Mutations in a nanobody designed against SdhE

The target is SdhE from Alphaproteobacteria, an assembly factor that helps attach FAD to succinate dehydrogenase. The site considered here is mostly helical, with aromatic and aliphatic side chains alongside charged ones and a few loop residues.

Target sequence: MTLDHMRLPGNRQAGGKMEEHEERLRKLRMRSWRRGIKEMDLILGPFSDSEIEAMSPADLDLYEVLLNENDQDLYPWITARFSGNHPGPEQFSALLDRVADFARDRLAKKN

Starting nanobody sequence: QVQLVETGGGLVQPGGSLRLSCAASGFDFQYHPMGWARQVPGKGLEWVSYIGIFGNTEYQDSVKGRFTISRDNAKSTVYLQMNSLKPEDTAVYYCATQYYSVTSGSFEKSWGQGTQVTVSS

This is the structural model for those sequences.
Amino acid sequence: MTLDHMRLPGNRQAGGKMEEHEERLRKLRMRSWRRGIKEMDLILGPFSDSEIEAMSPADLDLYEVLLNENDQDLYPWITARFSGNHPGPEQFSALLDRVADFARDRLAKKN
Amino acid sequence: QVQLVETGGGLVQPGGSLRLSCAASGFDFQYHPMGWARQVPGKGLEWVSYIGIFGNTEYQDSVKGRFTISRDNAKSTVYLQMNSLKPEDTAVYYCATQYYSVTSGSFEKSWGQGTQVTVSS
Repeated sequence: MTLDHMRLPGNRQAGGKMEEHEERLRKLRMRSWRRGIKEMDLILGPFSDSEIEAMSPADLDLYEVLLNENDQDLYPWITARFSGNHPGPEQFSALLDRVADFARDRLAKKN
Repeated sequence: QVQLVETGGGLVQPGGSLRLSCAASGFDFQYHPMGWARQVPGKGLEWVSYIGIFGNTEYQDSVKGRFTISRDNAKSTVYLQMNSLKPEDTAVYYCATQYYSVTSGSFEKSWGQGTQVTVSS
């Protein structure tokens, strides 16, 4: 008997809702990696791979709304935060801070 | 005040090389993409090369394999190494960046004064 067929017994029994959630996350990651500007792929893609699985449903809803914004708006909202400015709609402010911090930390490590 | 100053242009024979430099100031250089564009006499501006904040690069097809863009964030400088130069590369070359302007509250582009590159026998 291997771990594959033993999955996680309780979680398997709730599979319908877990499958919808996993499918939502998969679609959100795809939308994060498939932007119209390469630099936005490199900002949102890694963030989605790392951060969205742990988001509450409300935070995921907000993230999905953020992804509907044009890259011409998103890019300056995020990159201005690297230099201490916080433009963009107030509803996204905390989320944009979080995206920018994640990207900035990656830039510091890449050095 | 954002400033971009290009240097390194000149007259060179076909097949020769030049290295352009662009010194940047007035913004946090490491967090902004940089690029080169050129103005060919009698034609519009065309982009040449791009380097993003993650080191990702792009090149116009006509210069791929001959031109190399690079950046030195410690010196706030972007470079364009131009090898195997052709007469059709003759142009004024501009350094460019795209940045958020606190003053205007919007995304803006800034350009340098340009440096002349002439490839002629």

Numbering runs sequentially along each chain and follows no antibody scheme. The structures, and whether binding rises or falls, are computed predictions that no experiment has checked. The starting nanobody is the current lead at the outset, and it has no reliable placement on SdhE from which to read contacts.

The first mutant combines G52S in the nanobody's CDR2 with V102P in CDR3. The predicted effect is negative. Both mutations restrict the backbone, but without a dependable complex the cause is unclear.

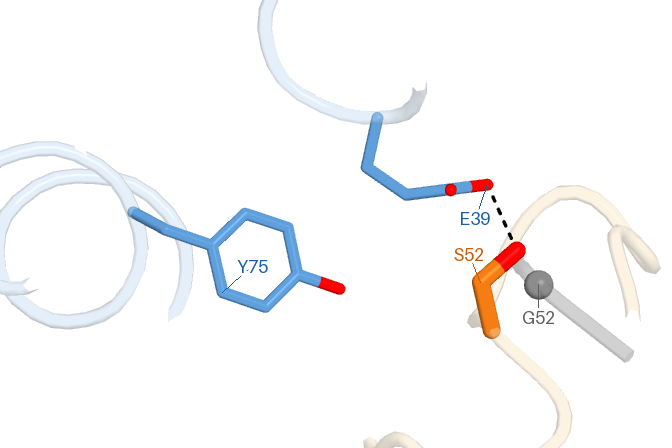
G52S near target E39 and Y75, with the old residue gray, the new one orange and the target's residues blue. Each close-up shows one of several predicted models, with close polar atoms joined by dashes; the text follows the consensus of the predictions, so the two can differ.

D28P in CDR1 comes with three hydrophobic exchanges, I53L and F54I in CDR2 and V102L. This mutant is predicted to bind more weakly than the start, and its position on SdhE stays uncertain.

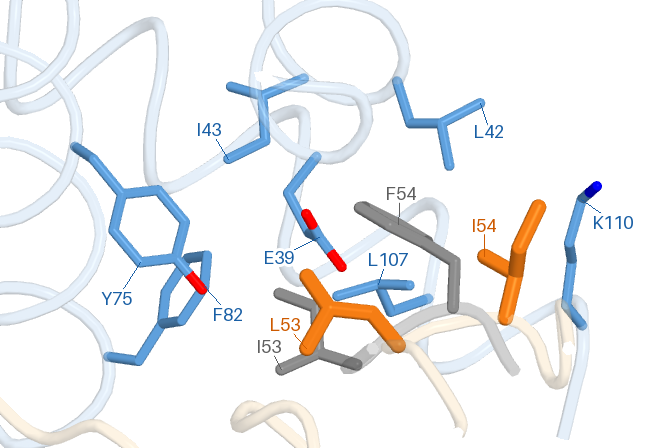
F54I and I53L, with target residues including L42, I43 and L107.

Y31K replaces a CDR1 ring with a positive charge, while V102Y adds a ring to CDR3. Weaker binding is predicted, with no trustworthy contacts to explain it.

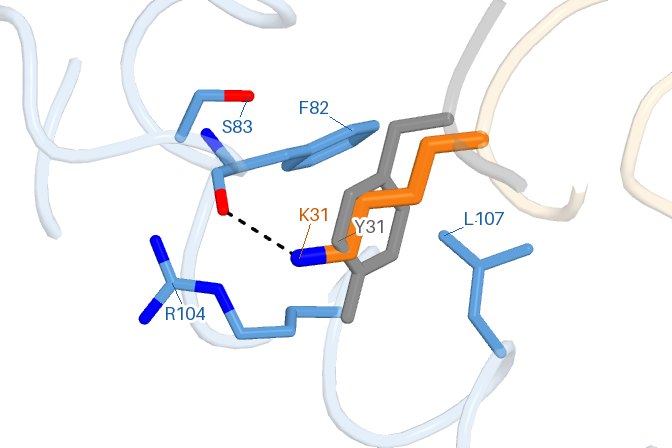
Y31K beside target F82, S83, R104 and L107.

D28H removes a negative charge from the nanobody, and I53N makes a hydrophobic position polar. Their predicted effect is negative, and the binding mode remains unresolved.

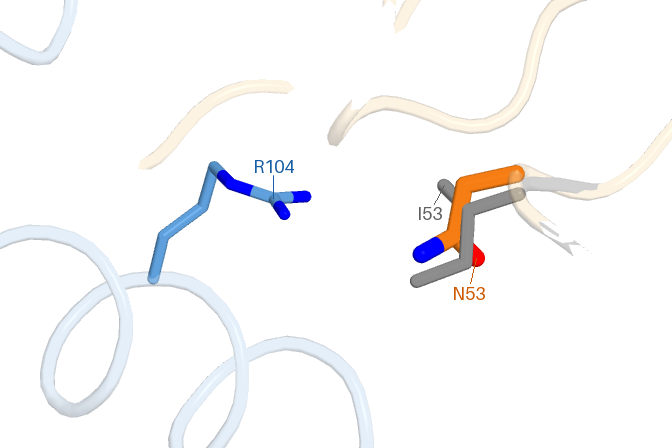
I53N with target R104, the old binder superimposed on the new pose.

Another mutant carries Y31P, I53L, N56S and Y100D, spanning all three CDRs and removing two tyrosines. It is predicted to bind more weakly. Lost aromatic surface could matter, though no clear interface emerges to support that idea.

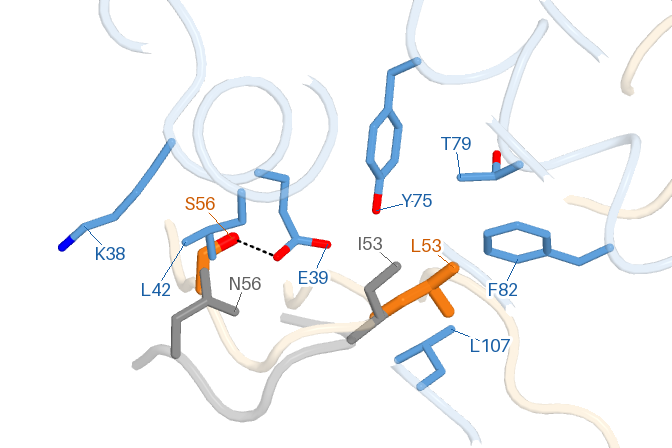
I53L and N56S, with target residues including K38, E39 and F82.

I53F and Y100W put larger, aromatic side chains into CDR2 and CDR3. The mutant is predicted to bind more tightly and becomes the current lead, now with a defined interface. Nanobody F53 lies against target E39, I43, Y75, T79, F82 and L107. Nanobody W100 rests on target A80, N85 and P87 and hydrogen bonds to N85. The phenyl ring probably fills a largely hydrophobic patch while the indole covers the neighboring loop, but their contributions cannot be separated.

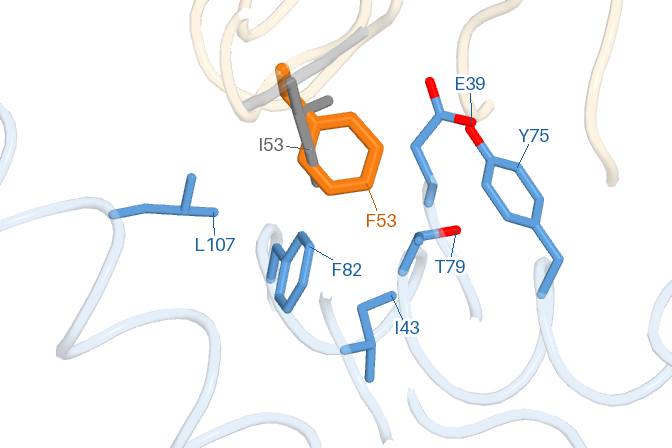
I53F among target E39, I43, Y75, T79, F82 and L107.

F53M and W100V replace those rings, on the hydrophobic patch and the loop, with a flexible chain and a short branched one. The predicted effect is negative. Nanobody M53 keeps target Y75, F82 and L107 but loses E39, I43 and T79. Nanobody V100 meets target P76 and A80 without reaching the loop, and nanobody N56 loses target K38. The smaller side chains seem to cover too little of the site.

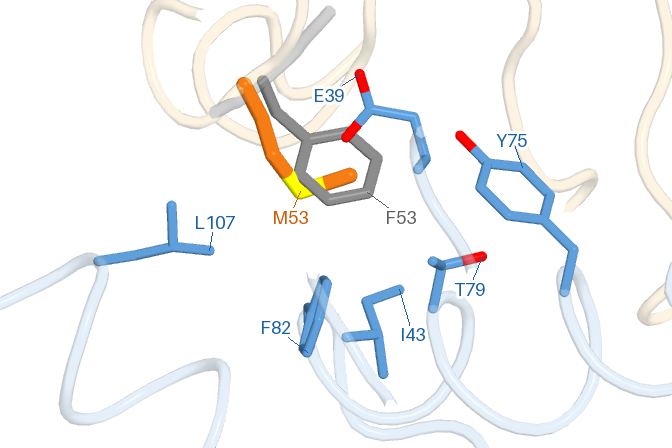
F53M, with target residues including I43, Y75 and F82.

P33L and G52K enlarge nanobody residues that only graze target Y75 and E39, respectively. Much weaker binding is predicted, and the nanobody no longer has a reliable placement. Lysine might in principle pair with target E39, but there may be too little room here for larger side chains.

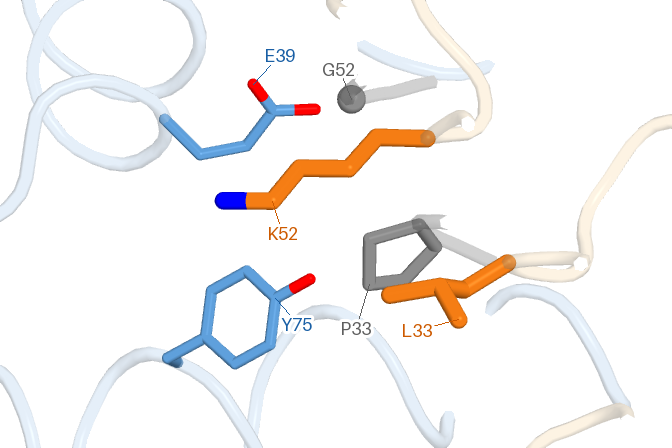
G52K and P33L near target E39 and Y75.

Y50R and F54M remove two CDR2 rings. Nanobody Y50 lies against target E39 and hydrogen bonds to it. Nanobody F54 contacts target L42, I43, R106 and L107, with a backbone hydrogen bond to K110. The predicted effect is strongly negative, leaving the complex poorly defined. Flexible chains may be poor substitutes for flat rings, even when one offers a charge opposite to that of target E39.

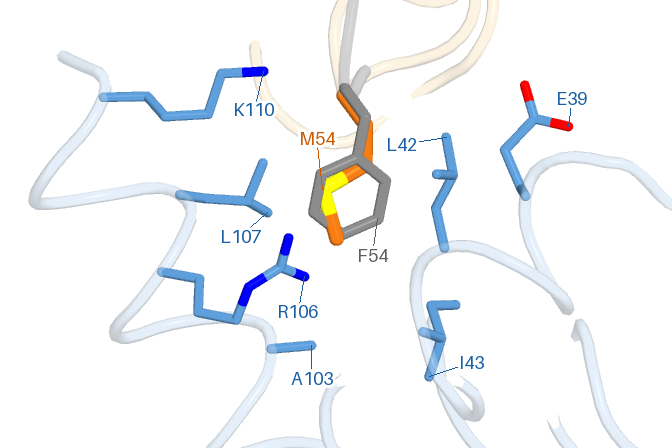
F54M, with target residues including L42, R106 and K110.

Y31R alters a nanobody tyrosine that sits against target F82, R104 and L107, and G55S alters a glycine with no lasting contact. This mutant is predicted to bind far more weakly, and its contacts cannot be assigned. One possibility is that arginine gives up ring packing while bringing a like charge near target R104.

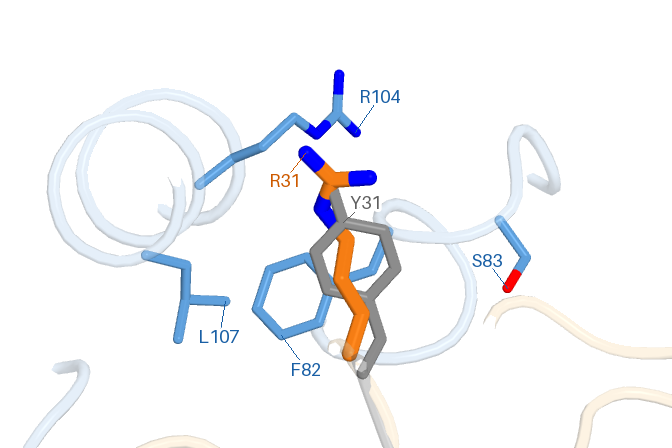
Y31R beside target F82, S83, R104 and L107.

G52A adds a methyl group where the nanobody brushes target E39, and F54S removes the ring that meets target L42, I43, R106 and L107. A large negative effect is predicted, with no dependable arrangement of the two proteins. Serine probably leaves hydrophobic surface uncovered, although crowding by alanine could contribute.

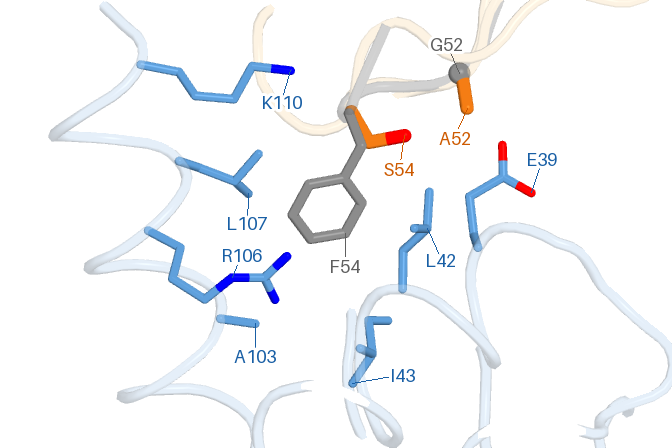
F54S and G52A superimposed on the earlier pose, with target residues including E39, L42 and L107.

Y31I puts a branched aliphatic group in place of the ring on target F82, R104 and L107, while Y50W enlarges the hydrogen-bonding partner of target E39. The mutant is predicted to bind much more weakly and has no clear interface. Hydrophobicity alone appears insufficient to replace the shape or hydroxyl of one or both tyrosines.

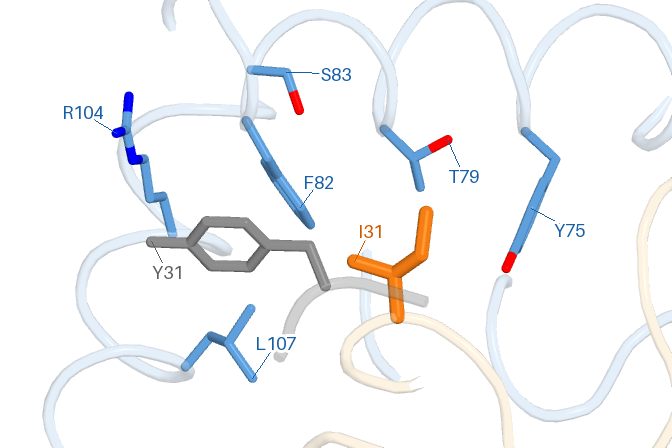
Y31I, with target residues including F82, R104 and L107.

F54K places a charge at the position facing target L42, I43, R106 and L107. It comes with F107L, at a nanobody CDR3 residue touching target P76 and T79. The predicted effect is strongly negative, and the placement becomes uncertain. Lysine would plausibly be ill suited to hydrophobic surroundings that also hold an arginine.

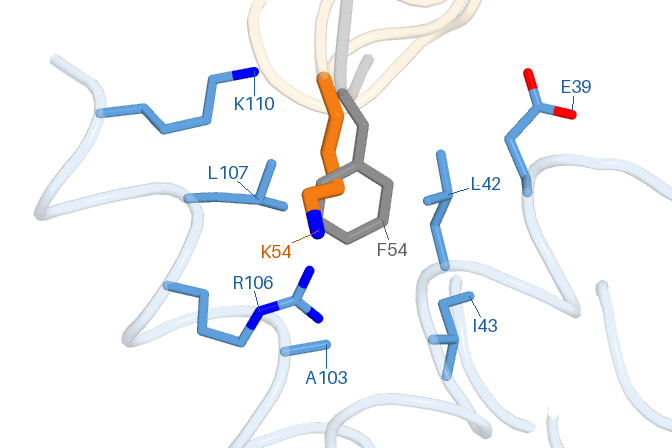
F54K superimposed on the earlier pose, with target residues including L42, I43 and R106.

Y31S and F53N substitute small polar groups for nanobody rings that share target F82 and L107. Binding is predicted to be far weaker. No reliable contacts remain, which suggests that this hydrophobic patch helps hold the nanobody in place.

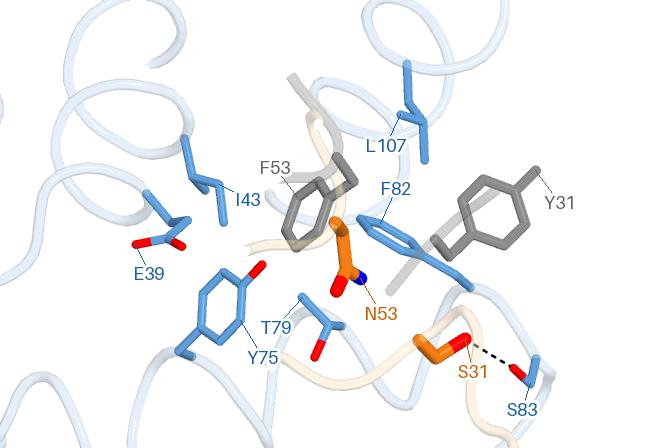
F53N and Y31S, with target residues including Y75, F82 and L107.

Q30R, N56V, Q98E and F107L are made together. In the current lead, nanobody Q30 hydrogen bonds to target N111, and nanobody N56 touches target K38 and L42 and hydrogen bonds to E39. Nanobody Q98 has no persistent partner, and nanobody F107 rests on target P76 and T79. The predicted effect is positive, and all four mutations enter the current lead.

Nanobody E98 now hydrogen bonds to target Y75, while the nanobody's L107 fits against target Y75 and P76. Nanobody R30 only skims target L107 and A108, and nanobody V56 retains target K38. Nanobody W100 gains target P76 but loses its hydrogen bond to N85. Closer engagement around target Y75 may outweigh the lost hydrogen bonds, though no single mutation can be credited. Since F107L is tolerated here, F54K looks the likelier cause of their earlier joint loss.

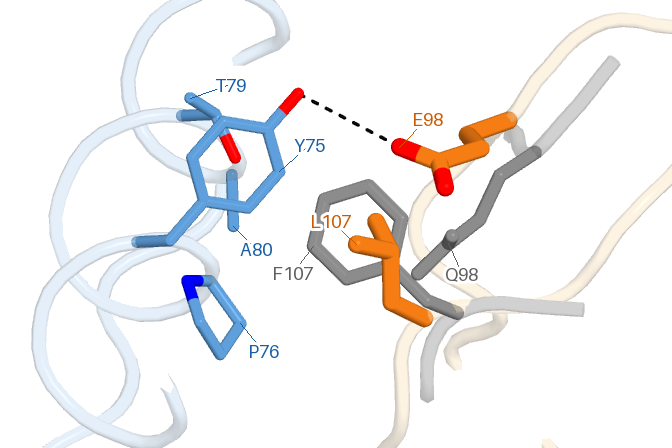
F107L and Q98E near target Y75, P76, T79 and A80.

G52Q and F54R introduce long polar chains at the glycine just touching target E39 and the ring covering target L42, I43, R106 and L107. The mutant is predicted to bind far more weakly than the current lead, with no settled binding mode. Crowding, lost ring packing and repulsion from target R106 are all plausible causes.

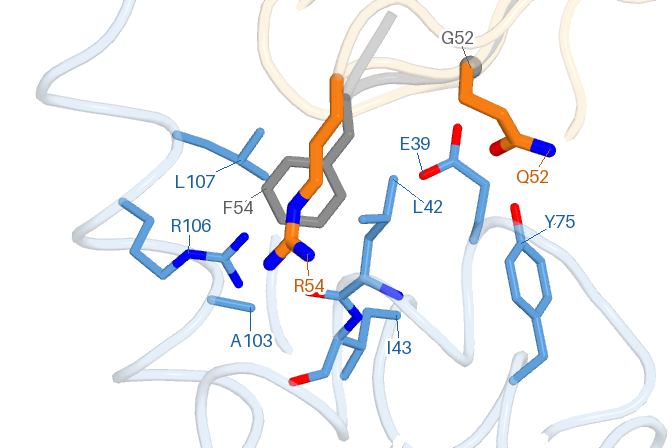
F54R and G52Q superimposed on the earlier pose, with target residues including E39, L42 and R106.

D28E and G55S change two nanobody residues that lack consistent contact with SdhE. Tighter binding is predicted, and both are carried into the current lead. Nanobody E28 forms a salt bridge with target R104, and nanobody R30 gains a hydrogen bond to the backbone of target L107. Glutamate's extra methylene probably supplies the reach that aspartate lacks. Nanobody S55 still has no regular partner, and its acceptance here points toward Y31R as the problem in their earlier pairing.

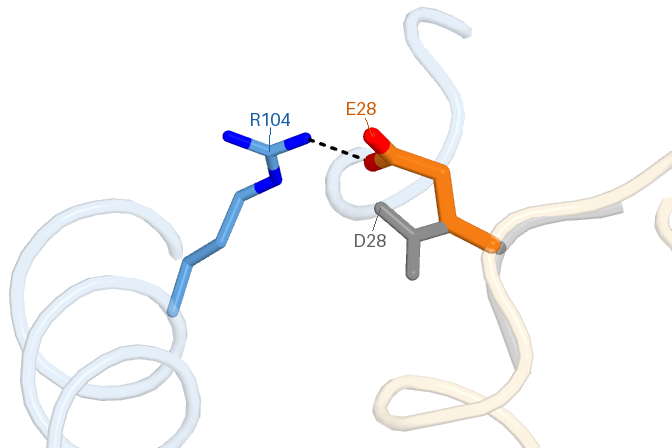
D28E beside target R104.

Y31F removes the hydroxyl from the ring on target F82, R104 and L107. F53I restores the original isoleucine in place of the ring touching target E39, I43, Y75, T79, F82 and L107. The predicted effect is strongly negative. Nanobody F31 keeps the same partners, but nanobody I53 packs only against target T79, F82 and L107, with a backbone hydrogen bond to E39.

Elsewhere, the nanobody loses the E28 salt bridge and the R30 hydrogen bond, and its F54 trades target R106 for I43. New hydrogen bonds from nanobody Y50 to target Y75 and from the nanobody V56 backbone to target E39 do not appear to compensate. The smaller isoleucine may shift the whole interface, although a role for the missing hydroxyl cannot be excluded.

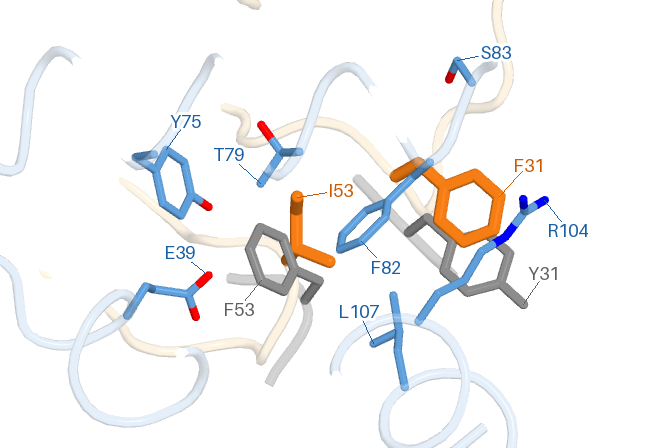
F53I and Y31F, with target residues including E39, F82 and R104.

The best design overall carries D28E, Q30R, I53F, G55S, N56V, Q98E, Y100W and F107L. It is predicted to bind far more tightly than the start, with moderate confidence in the modelled interface.

Final nanobody sequence: QVQLVETGGGLVQPGGSLRLSCAASGFEFRYHPMGWARQVPGKGLEWVSYIGFFSVTEYQDSVKGRFTISRDNAKSTVYLQMNSLKPEDTAVYYCATEYWSVTSGSLEKSWGQGTQVTVSS

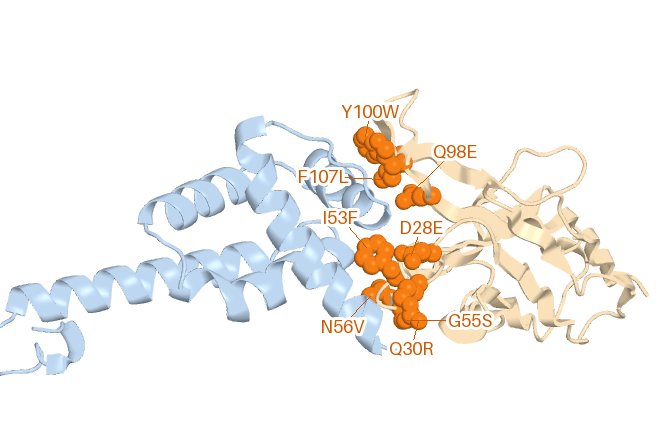
The whole final complex, with SdhE pale blue, the nanobody pale orange and side chains that differ from the start as orange spheres.

The predictions favor an aromatic core of nanobody Y31, F53 and F54 gathered around target L107 and extending over target F82, I43 and L42. In CDR3 they favor a broad ring at position 100 reaching target N85 and P87, a hydrogen bond acceptor at 98 for target Y75, and a hydrophobic residue at 107 against target P76. At the rim, the preferred nanobody has a long acidic side chain at 28 for target R104, a donor at 30 for the target backbone, V56 against target K38 and framework N73 against target N111.

Every mutant has multiple mutations, so preferences at single positions are inferences. With that limit, the predictions favor keeping nanobody Y50 and G52 beside target E39, and avoiding small, aliphatic or positively charged replacements for the rings at nanobody positions 31 and 54, or nonaromatic ones at 53.